A nanobody against the flagellar protein FliS

The target is FliS from Bacillaceae: MKMQLTNTEVGMLLIHMGIMRKEIKKALKRNYSLSEAKRQLACYDSIIDLLGRVVDDTKKLCDIDFSDEQKEMLASFIYSYTTIIKQEAGREKIDASDILQAFENIAARLEGGRHAYAETI

The starting nanobody, numbered sequentially rather than by an antibody scheme: QVQLAESGGGLVQPGGSLRLSCSASGGIDDIIIMGWYRQAPGKQRELVASILIKSGKFTNYADSVKGRFTISRDNVEKRVYLEMNNLKPEDTAVYYCNALKDGKDYWGQGTQVTVSS

In silico complex, binder last:
């Protein structure tokens, strides 16, 4: 899926995925077989690598082509991370609004090539 | 293999300032993120600050250091700094430099920061 992100969105996503990588690895190891956890982590790392190649402070917009697996992983990361941020912001400080807005905008674009639909699992 | 070297730790009075430096050497191409973690005795290692190396504009700070600490990078060298102001006894810890490259974390040996009256 081809999409555009601002360089700010790319940079914010990249740094937060990078600092969360250890927690993501731990969660995958708890919830999946070894081979599946490695596959999921490789997908996560492929997103980090892709964002690292496209981030460019001389540009406002970055063109990005995510695979379907990368889209799904990215959407899962954003949902989990924003849930954590909302919980922590309720206790500590409320300066999380800019990061939440940025991630919600990214999530909307991941769904923007399809209808928004109810979360039914 | 990335190698990280920290410097600038020491003993300082409360309210004082220190500047930590970290240099990276070895296979330093494509380092994505560098940052600082700290570990006080009996506690887990915790994130202090991170910076995106390709861009000096994207940073993240622990809530406990916001407004007092500033992370920065040197564009010419793979080097990061942590400017620590208004230091408190709670900031006493070993400070570790960290780099993320190719899905791997690299760590320095650590530098001691002690804030004591």
């Amino acid at each position: 899926m081809k999409m555009q992100l601002t360089n700010t969105e790319v940079g914010m996503l990249l740094i937060h995925m990078g600092i969360m990588r250890k927690e993501i690895k731990k969660a995958l190891k708890r919830n999946y077989s070894l081979s599946e956890a490695k596959r999921q982590l490789a997908c996560y790392d492929s997103i980090i690598d892709l964002l690292g190649r496209v981030v460019d402070d001389t540009k406002k917009l970055c063109d990005i082509d995510f695979s379907d697996e990368q889209k799904e992983m990215l959407a899962s990361f954003i949902y989990s991370y924003t849930t954590i941020i909302k919980q922590e912001a309720g206790r500590e400080k409320i300066d999380a609004s800019d990061i939440l807005q940025a991630f919600e905008n990214i999530a909307a674009r991941l769904e923007g090539g399809r209808h928004a639909y109810a979360e039914t699992i | 293999q990335v190698q990280l070297a920290e410097s600038g730790g020491g003993l300082v009075q409360p309210g004082g300032s220190l500047r930590l430096s970290c240099s990276a050497s070895g296979g330093i191409d494509d380092i994505i993120i560098m940052g600082w973690y700290r570990q006080a005795p009996g506690k887990q290692r915790e994130l202090v600050a991170s910076i995106l190396i390709k861009s000096g504009k994207f940073t993240n700070y622990a809530d406990s250091v916001k407004g007092r600490f500033t992370i920065s990078r040197d564009n010419v060298e793979k080097r990061v700094y942590l400017e620590m102001n208004n230091l408190k006894p709670e900031d006493t810890a070993v400070y570790y430099c960290n780099a993320l490259k190719d899905g791997k974390d690299y760590w320095g040996q650590g530098t001691q920061v002690t804030v004591s009256s």

All structures and binding outcomes here are computed predictions, and none comes from an assay.

Trial 1. With Ile51Leu and Ser55Glu in CDR2, predicted affinity is lower. Either side chain at 51 only grazes target Ile15. Ser55 hydrogen-bonds to target Asp57, whereas glutamate lies against Val55 and Asp57 and bonds to the latter's backbone. This brings two negative charges together, a plausible cost, though the edits are not tested separately.

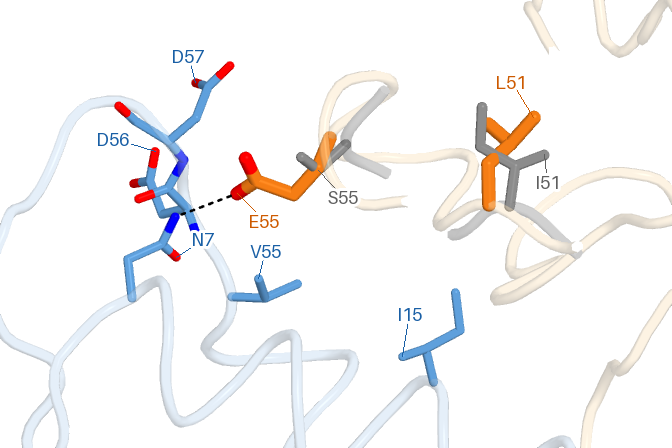
Ser55Glu and Ile51Leu near target Ile15, Val55 and Asp57, with old side chains gray, new ones orange and target residues blue. Each close-up shows one of several predicted models, with close polar atoms joined by dashes; a bond that most other predictions lack is treated as absent in the text.

Trial 2. Ile32Val in CDR1 and Leu100Phe in CDR3 are together predicted to be damaging. Valine keeps the contact with target Leu14 and adds Gly52. The phenylalanine trades target Gly18 for Arg21, Asp45 and Ile48, while binder Ser50 loses its packing on target Ile15. The new contacts may come at the expense of fit elsewhere.

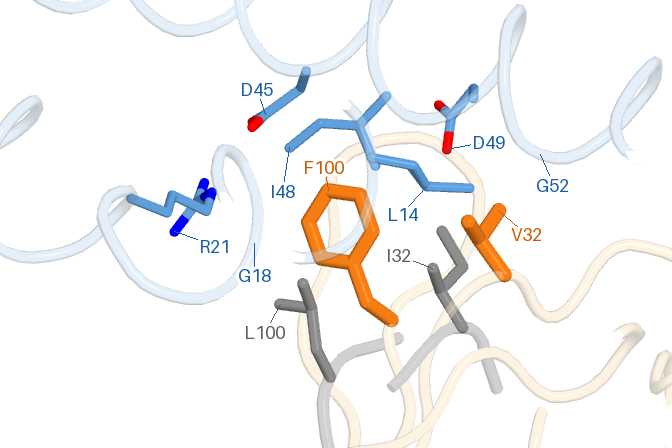
Ile32Val and Leu100Phe with target Leu14, Gly18, Arg21, Asp45, Ile48 and Gly52.

Trial 3. The design carrying Phe58Leu in CDR2 and Gly103Gln in CDR3 is predicted to bind far worse. In the current lead, Phe58 covers target Thr8, Gly11 and Met12, and the backbone of Gly103 hydrogen-bonds to target Arg21. The variant has no reliable placement on FliS, so its contacts cannot show which edit is responsible.

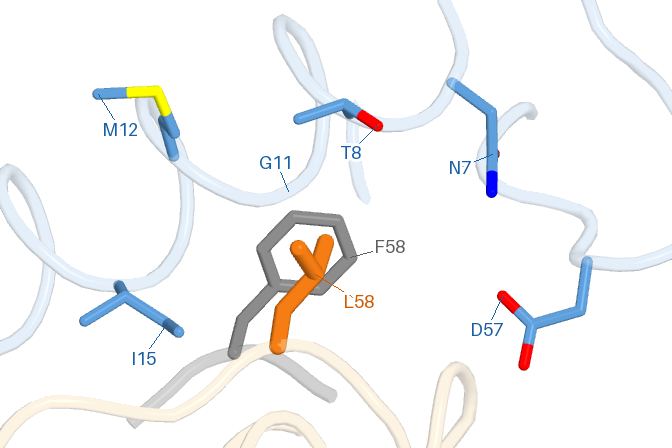
Phe58Leu with target Thr8, Gly11, Met12 and Ile15.

Trial 4. Leu52Met, alone in CDR2, makes predicted affinity much lower. Leucine rests on target Leu14, and with methionine the complex cannot be modelled with confidence. Both side chains are hydrophobic, which suggests that the compact, branched shape of leucine matters here.

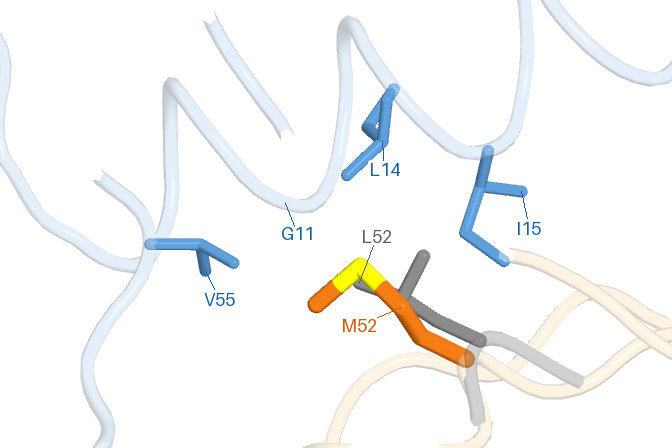
Leu52Met with target Gly11, Leu14, Ile15 and Val55.

Trial 5. Pairing Lys54Leu with Gly56Ala in CDR2 is predicted to be very damaging. Lys54 hydrogen-bonds to the backbone of target Gly52, Arg53 and Val55 and packs against Val55, while Gly56 only brushes target Asp57. No dependable binding pose emerges. A leucine side chain cannot donate hydrogen bonds, making the loss of lysine the likelier cause, though this is not isolated.

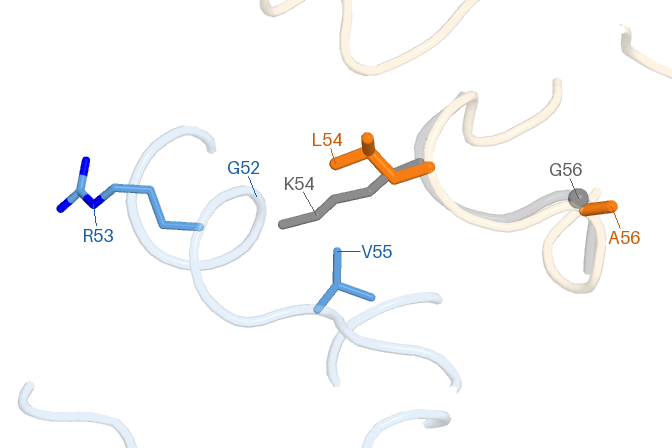
Lys54Leu and Gly56Ala with target Gly52, Arg53 and Val55.

Trial 6. After Ser55Gly in CDR2, the nanobody is predicted to bind worse. The hydrogen bond to target Asp57 goes, leaving glancing contact with Val55 and Asp57. Binder Lys54 also loses its bond to the target Arg53 backbone, and binder Lys57 no longer leans on target Asp57. Serine's small, neutral hydroxyl seems to steady this stretch of the loop.

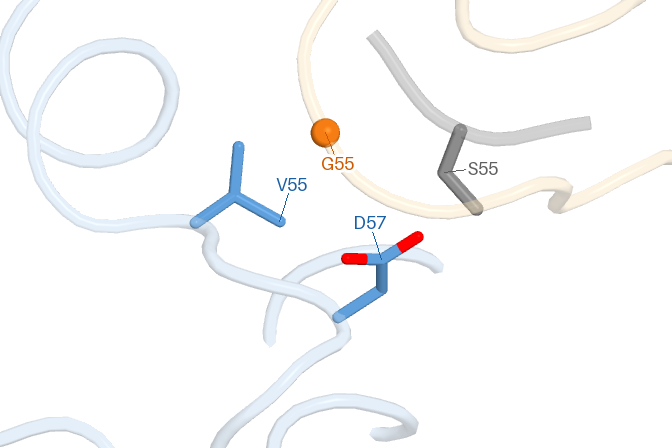
Ser55Gly beside target Val55 and Asp57.

Trial 7. Ile33Leu in CDR1 with Leu100Arg in CDR3 gives lower predicted affinity. Leucine at 33 meets target Ile15 and Gly18 just as isoleucine does. At 100, a hydrophobic contact with target Gly18 gives way to an arginine pressed against target Arg21. Repulsion between these positive charges is a reasonable explanation, although Ile33Leu may contribute.

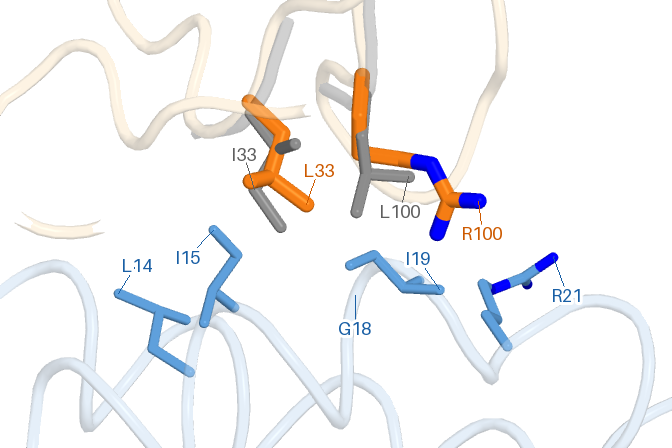
Ile33Leu and Leu100Arg with target Ile15, Gly18 and Arg21.

Trial 8. The CDR2 edits Lys54Arg and Thr59Glu are predicted to be damaging as a pair. Arginine keeps the charge but not the lysine's backbone hydrogen bonds, and only skims target Gly52. Position 59 loses its faint contact with target Ile15, and a new bond from the binder Gly56 backbone to target Asp57 does not compensate. Positive charge alone appears insufficient at 54.

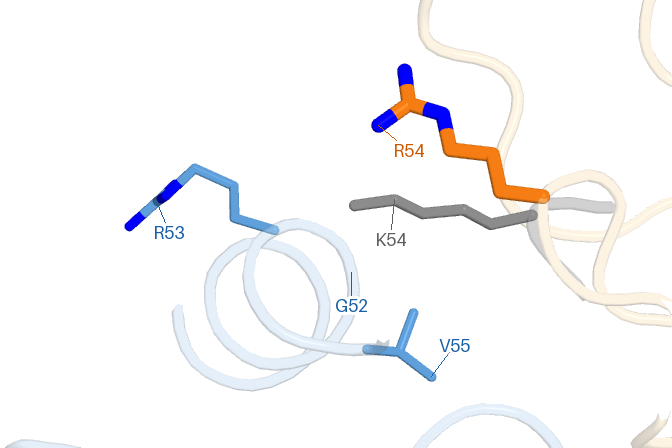
Lys54Arg with target Gly52, Arg53 and Val55.

Trial 9. Gly56Pro in CDR2 is predicted to be advantageous, and this design becomes the current lead. Proline touches target Asp57 as lightly as glycine does, so its contacts do not explain the gain. It may instead stiffen the loop in a shape suited to binding.

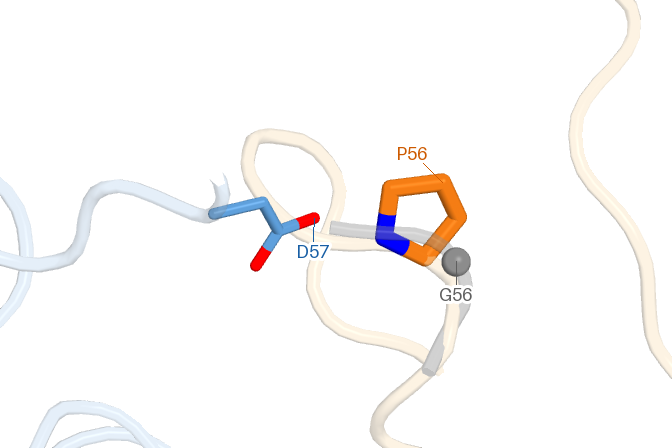
Gly56Pro beside target Asp57.

Trial 10. With Leu100Phe alone in CDR3, predicted affinity is lower. In the current lead, Leu100 sits against target Arg21 and Ile48, and phenylalanine does the same. However, binder Ile33 comes away from target Ile15 and Gly18, and binder Lys54 stops packing on target Val55. In this setting, the larger ring seems to unsettle other parts of the interface.

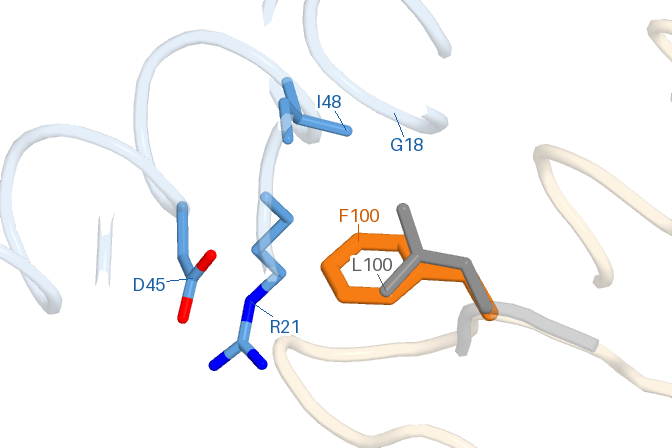
Leu100Phe with target Gly18, Arg21, Asp45 and Ile48.

Trial 11. A variant with Ile51Gly and Phe58Arg in CDR2 is predicted to bind worse. Position 51 stays marginal to target Ile15. Arginine keeps the phenylalanine's contacts with target Thr8 and Gly11 and adds a hydrogen bond to Thr8, so the contacts leave the decline unexplained. Glycine could loosen the nanobody's fold, or the new charge could be costly to bury.

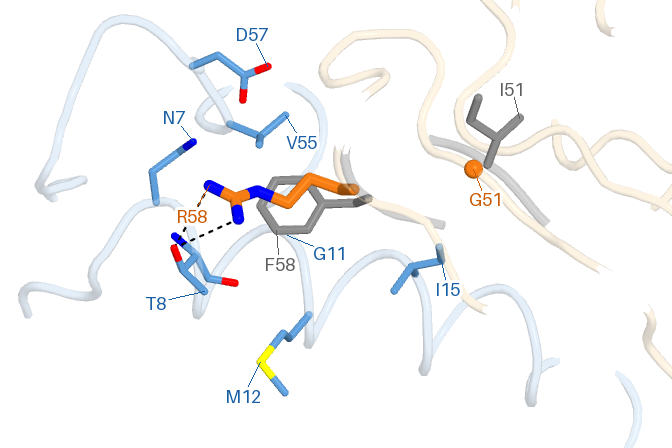
Phe58Arg and Ile51Gly with target Thr8, Gly11 and Ile15.

Trial 12. Leu52Lys and Lys54Met, both in CDR2, leave predicted affinity far lower. Leu52 of the current lead lies across target Gly11, Leu14 and Ile15, a nonpolar patch ill suited to a charge. Methionine at 54 lacks the amino group for bonding to the backbone of target Gly52, Arg53 and Val55. Either change could explain why no convincing complex is found.

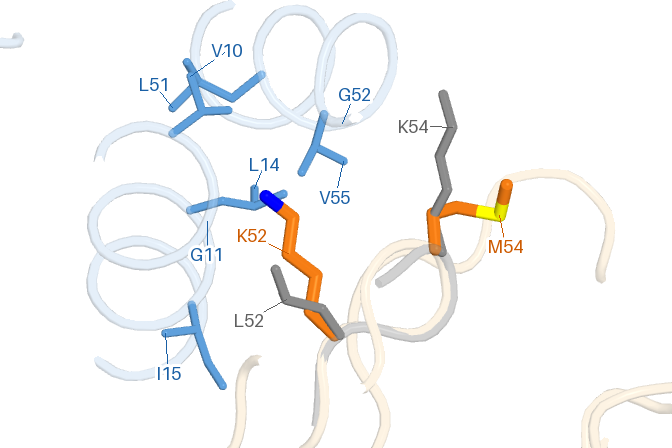
Lys54Met and Leu52Lys laid onto the earlier design's pose, with target Gly11, Leu14, Ile15, Gly52 and Val55.

Trial 13. Combining Phe58Val in CDR2 with Leu100Phe in CDR3 gives higher predicted affinity, and both edits enter the current lead. Valine keeps target Gly11 but releases Thr8, while Phe100 adds target Gly18 to Arg21 and Ile48. Binder Ser55 gains a hydrogen bond to target Asn7, although binder Ile32 leaves target Ile48 and framework Asn60 leaves target Ile19. Leu100Phe alone is unfavorable on the same background, so the gain needs Phe58Val, by itself or in combination. The smaller side chain may let the nanobody settle differently.

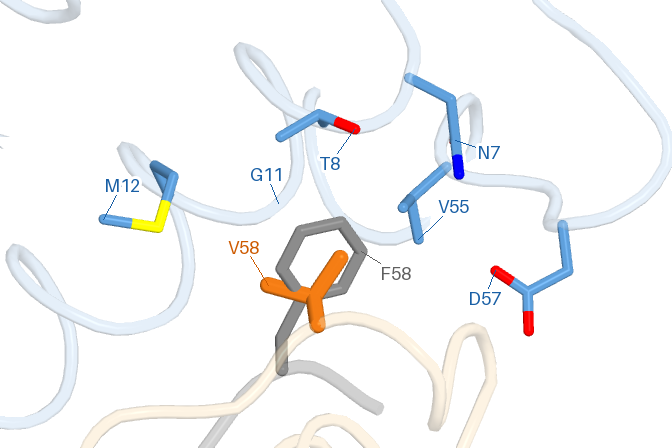
Phe58Val with target Asn7, Thr8, Gly11 and Met12.

Trial 14. Thr59Asp in CDR2 is predicted to be damaging. Both residues hardly reach target Ile15, and the changes appear elsewhere. Binder Pro56, Val58 and Asn60 pick up target Asn7, Met12 and His16, respectively. Meanwhile, binder Ile33 loses target Gly18, and the hydrogen bonds from Lys54 to target Gly52 and from Ser55 to target Asn7 disappear. The acid may shift the loop, exchanging useful bonds for less valuable packing.

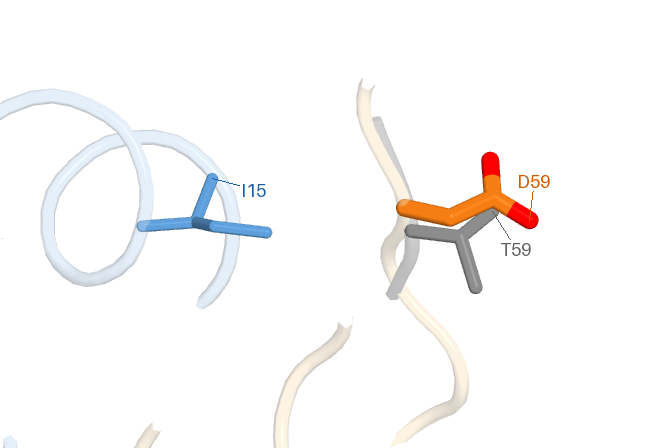
Thr59Asp near target Ile15.

Trial 15. With Leu52Phe and Lys54Val in CDR2, the design is predicted to bind much worse. Leu52 fits against target Gly11, Leu14 and Ile15, where a ring may be too bulky, and valine cannot replace the lysine's bond to the target Gly52 backbone. The variant's position on FliS is too uncertain to separate these possibilities.

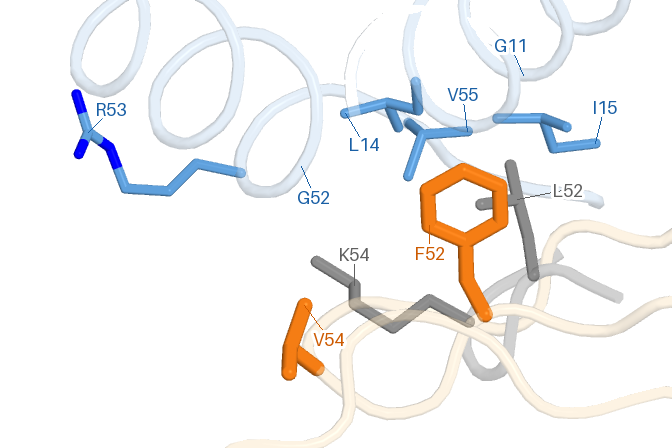
Leu52Phe and Lys54Val with target Gly11, Leu14, Ile15, Gly52 and Val55.

Trial 16. Ile32Leu in CDR1 and Gly103Ser in CDR3 are jointly predicted to be advantageous, and both are kept. Residue 32 goes from packing on target Leu14 to light contact with Leu14, Ile48 and Gly52. Serine preserves the backbone bond to target Arg21, packs against that residue and adds a hydrogen bond to target Asp45. Framework Asn60 gains target His16 and Ile19, while binder Leu52 loses target Ile15. The bond to Asp45 is an attractive explanation, but neither edit is tested alone.

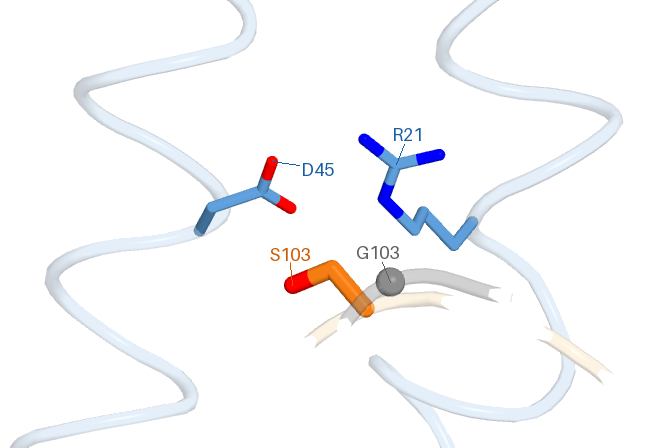
Gly103Ser with target Arg21 and Asp45.

The design from trial 16 is the best overall. It carries Ile32Leu, Gly56Pro, Phe58Val, Leu100Phe and Gly103Ser, has a confidently modelled interface, and is predicted to bind far better than the start.

Its sequence is: QVQLAESGGGLVQPGGSLRLSCSASGGIDDILIMGWYRQAPGKQRELVASILIKSPKVTNYADSVKGRFTISRDNVEKRVYLEMNNLKPEDTAVYYCNAFKDSKDYWGQGTQVTVSS

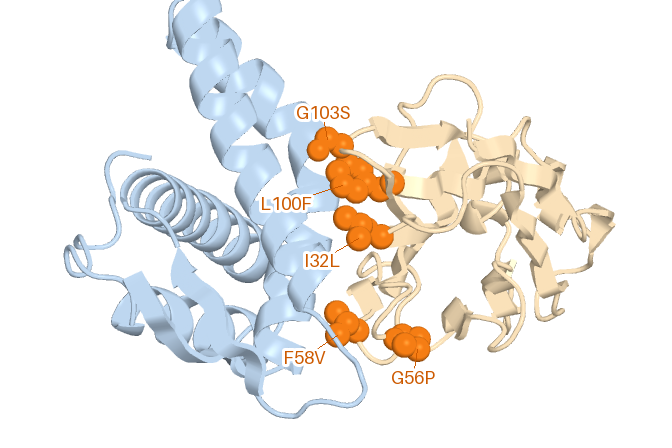
The final complex, with the target pale blue, the binder pale orange and side chains that differ from the start shown as orange spheres.

The predictions favor a binder that covers the helical FliS surface formed by Gly11, Leu14, Ile15, Gly18 and Ile19 with compact, mostly hydrophobic side chains. Binder Ile33, Leu52 and Val58 do much of this, helped by Ser50 and framework Leu47 and Asn60. Leu52 appears especially sensitive, since even methionine is predicted to be very damaging. Phe100 covers target Gly18, Arg21 and Ile48, but is favored only alongside Val58.

Around that surface, the predictions favor well-placed hydrogen bonds: Lys54 to the target backbone at Gly52, Ser55 to target Asn7 and Asp57, and Ser103 to target Arg21 and Asp45. Proline is preferred to glycine at binder position 56. They argue against replacing Leu52 or Lys54, stripping the hydroxyl from 55, or putting an acid at 59. Like charges, such as glutamate at 55 beside target Asp57 or arginine at 100 beside target Arg21, also look best avoided, though that evidence comes from paired edits.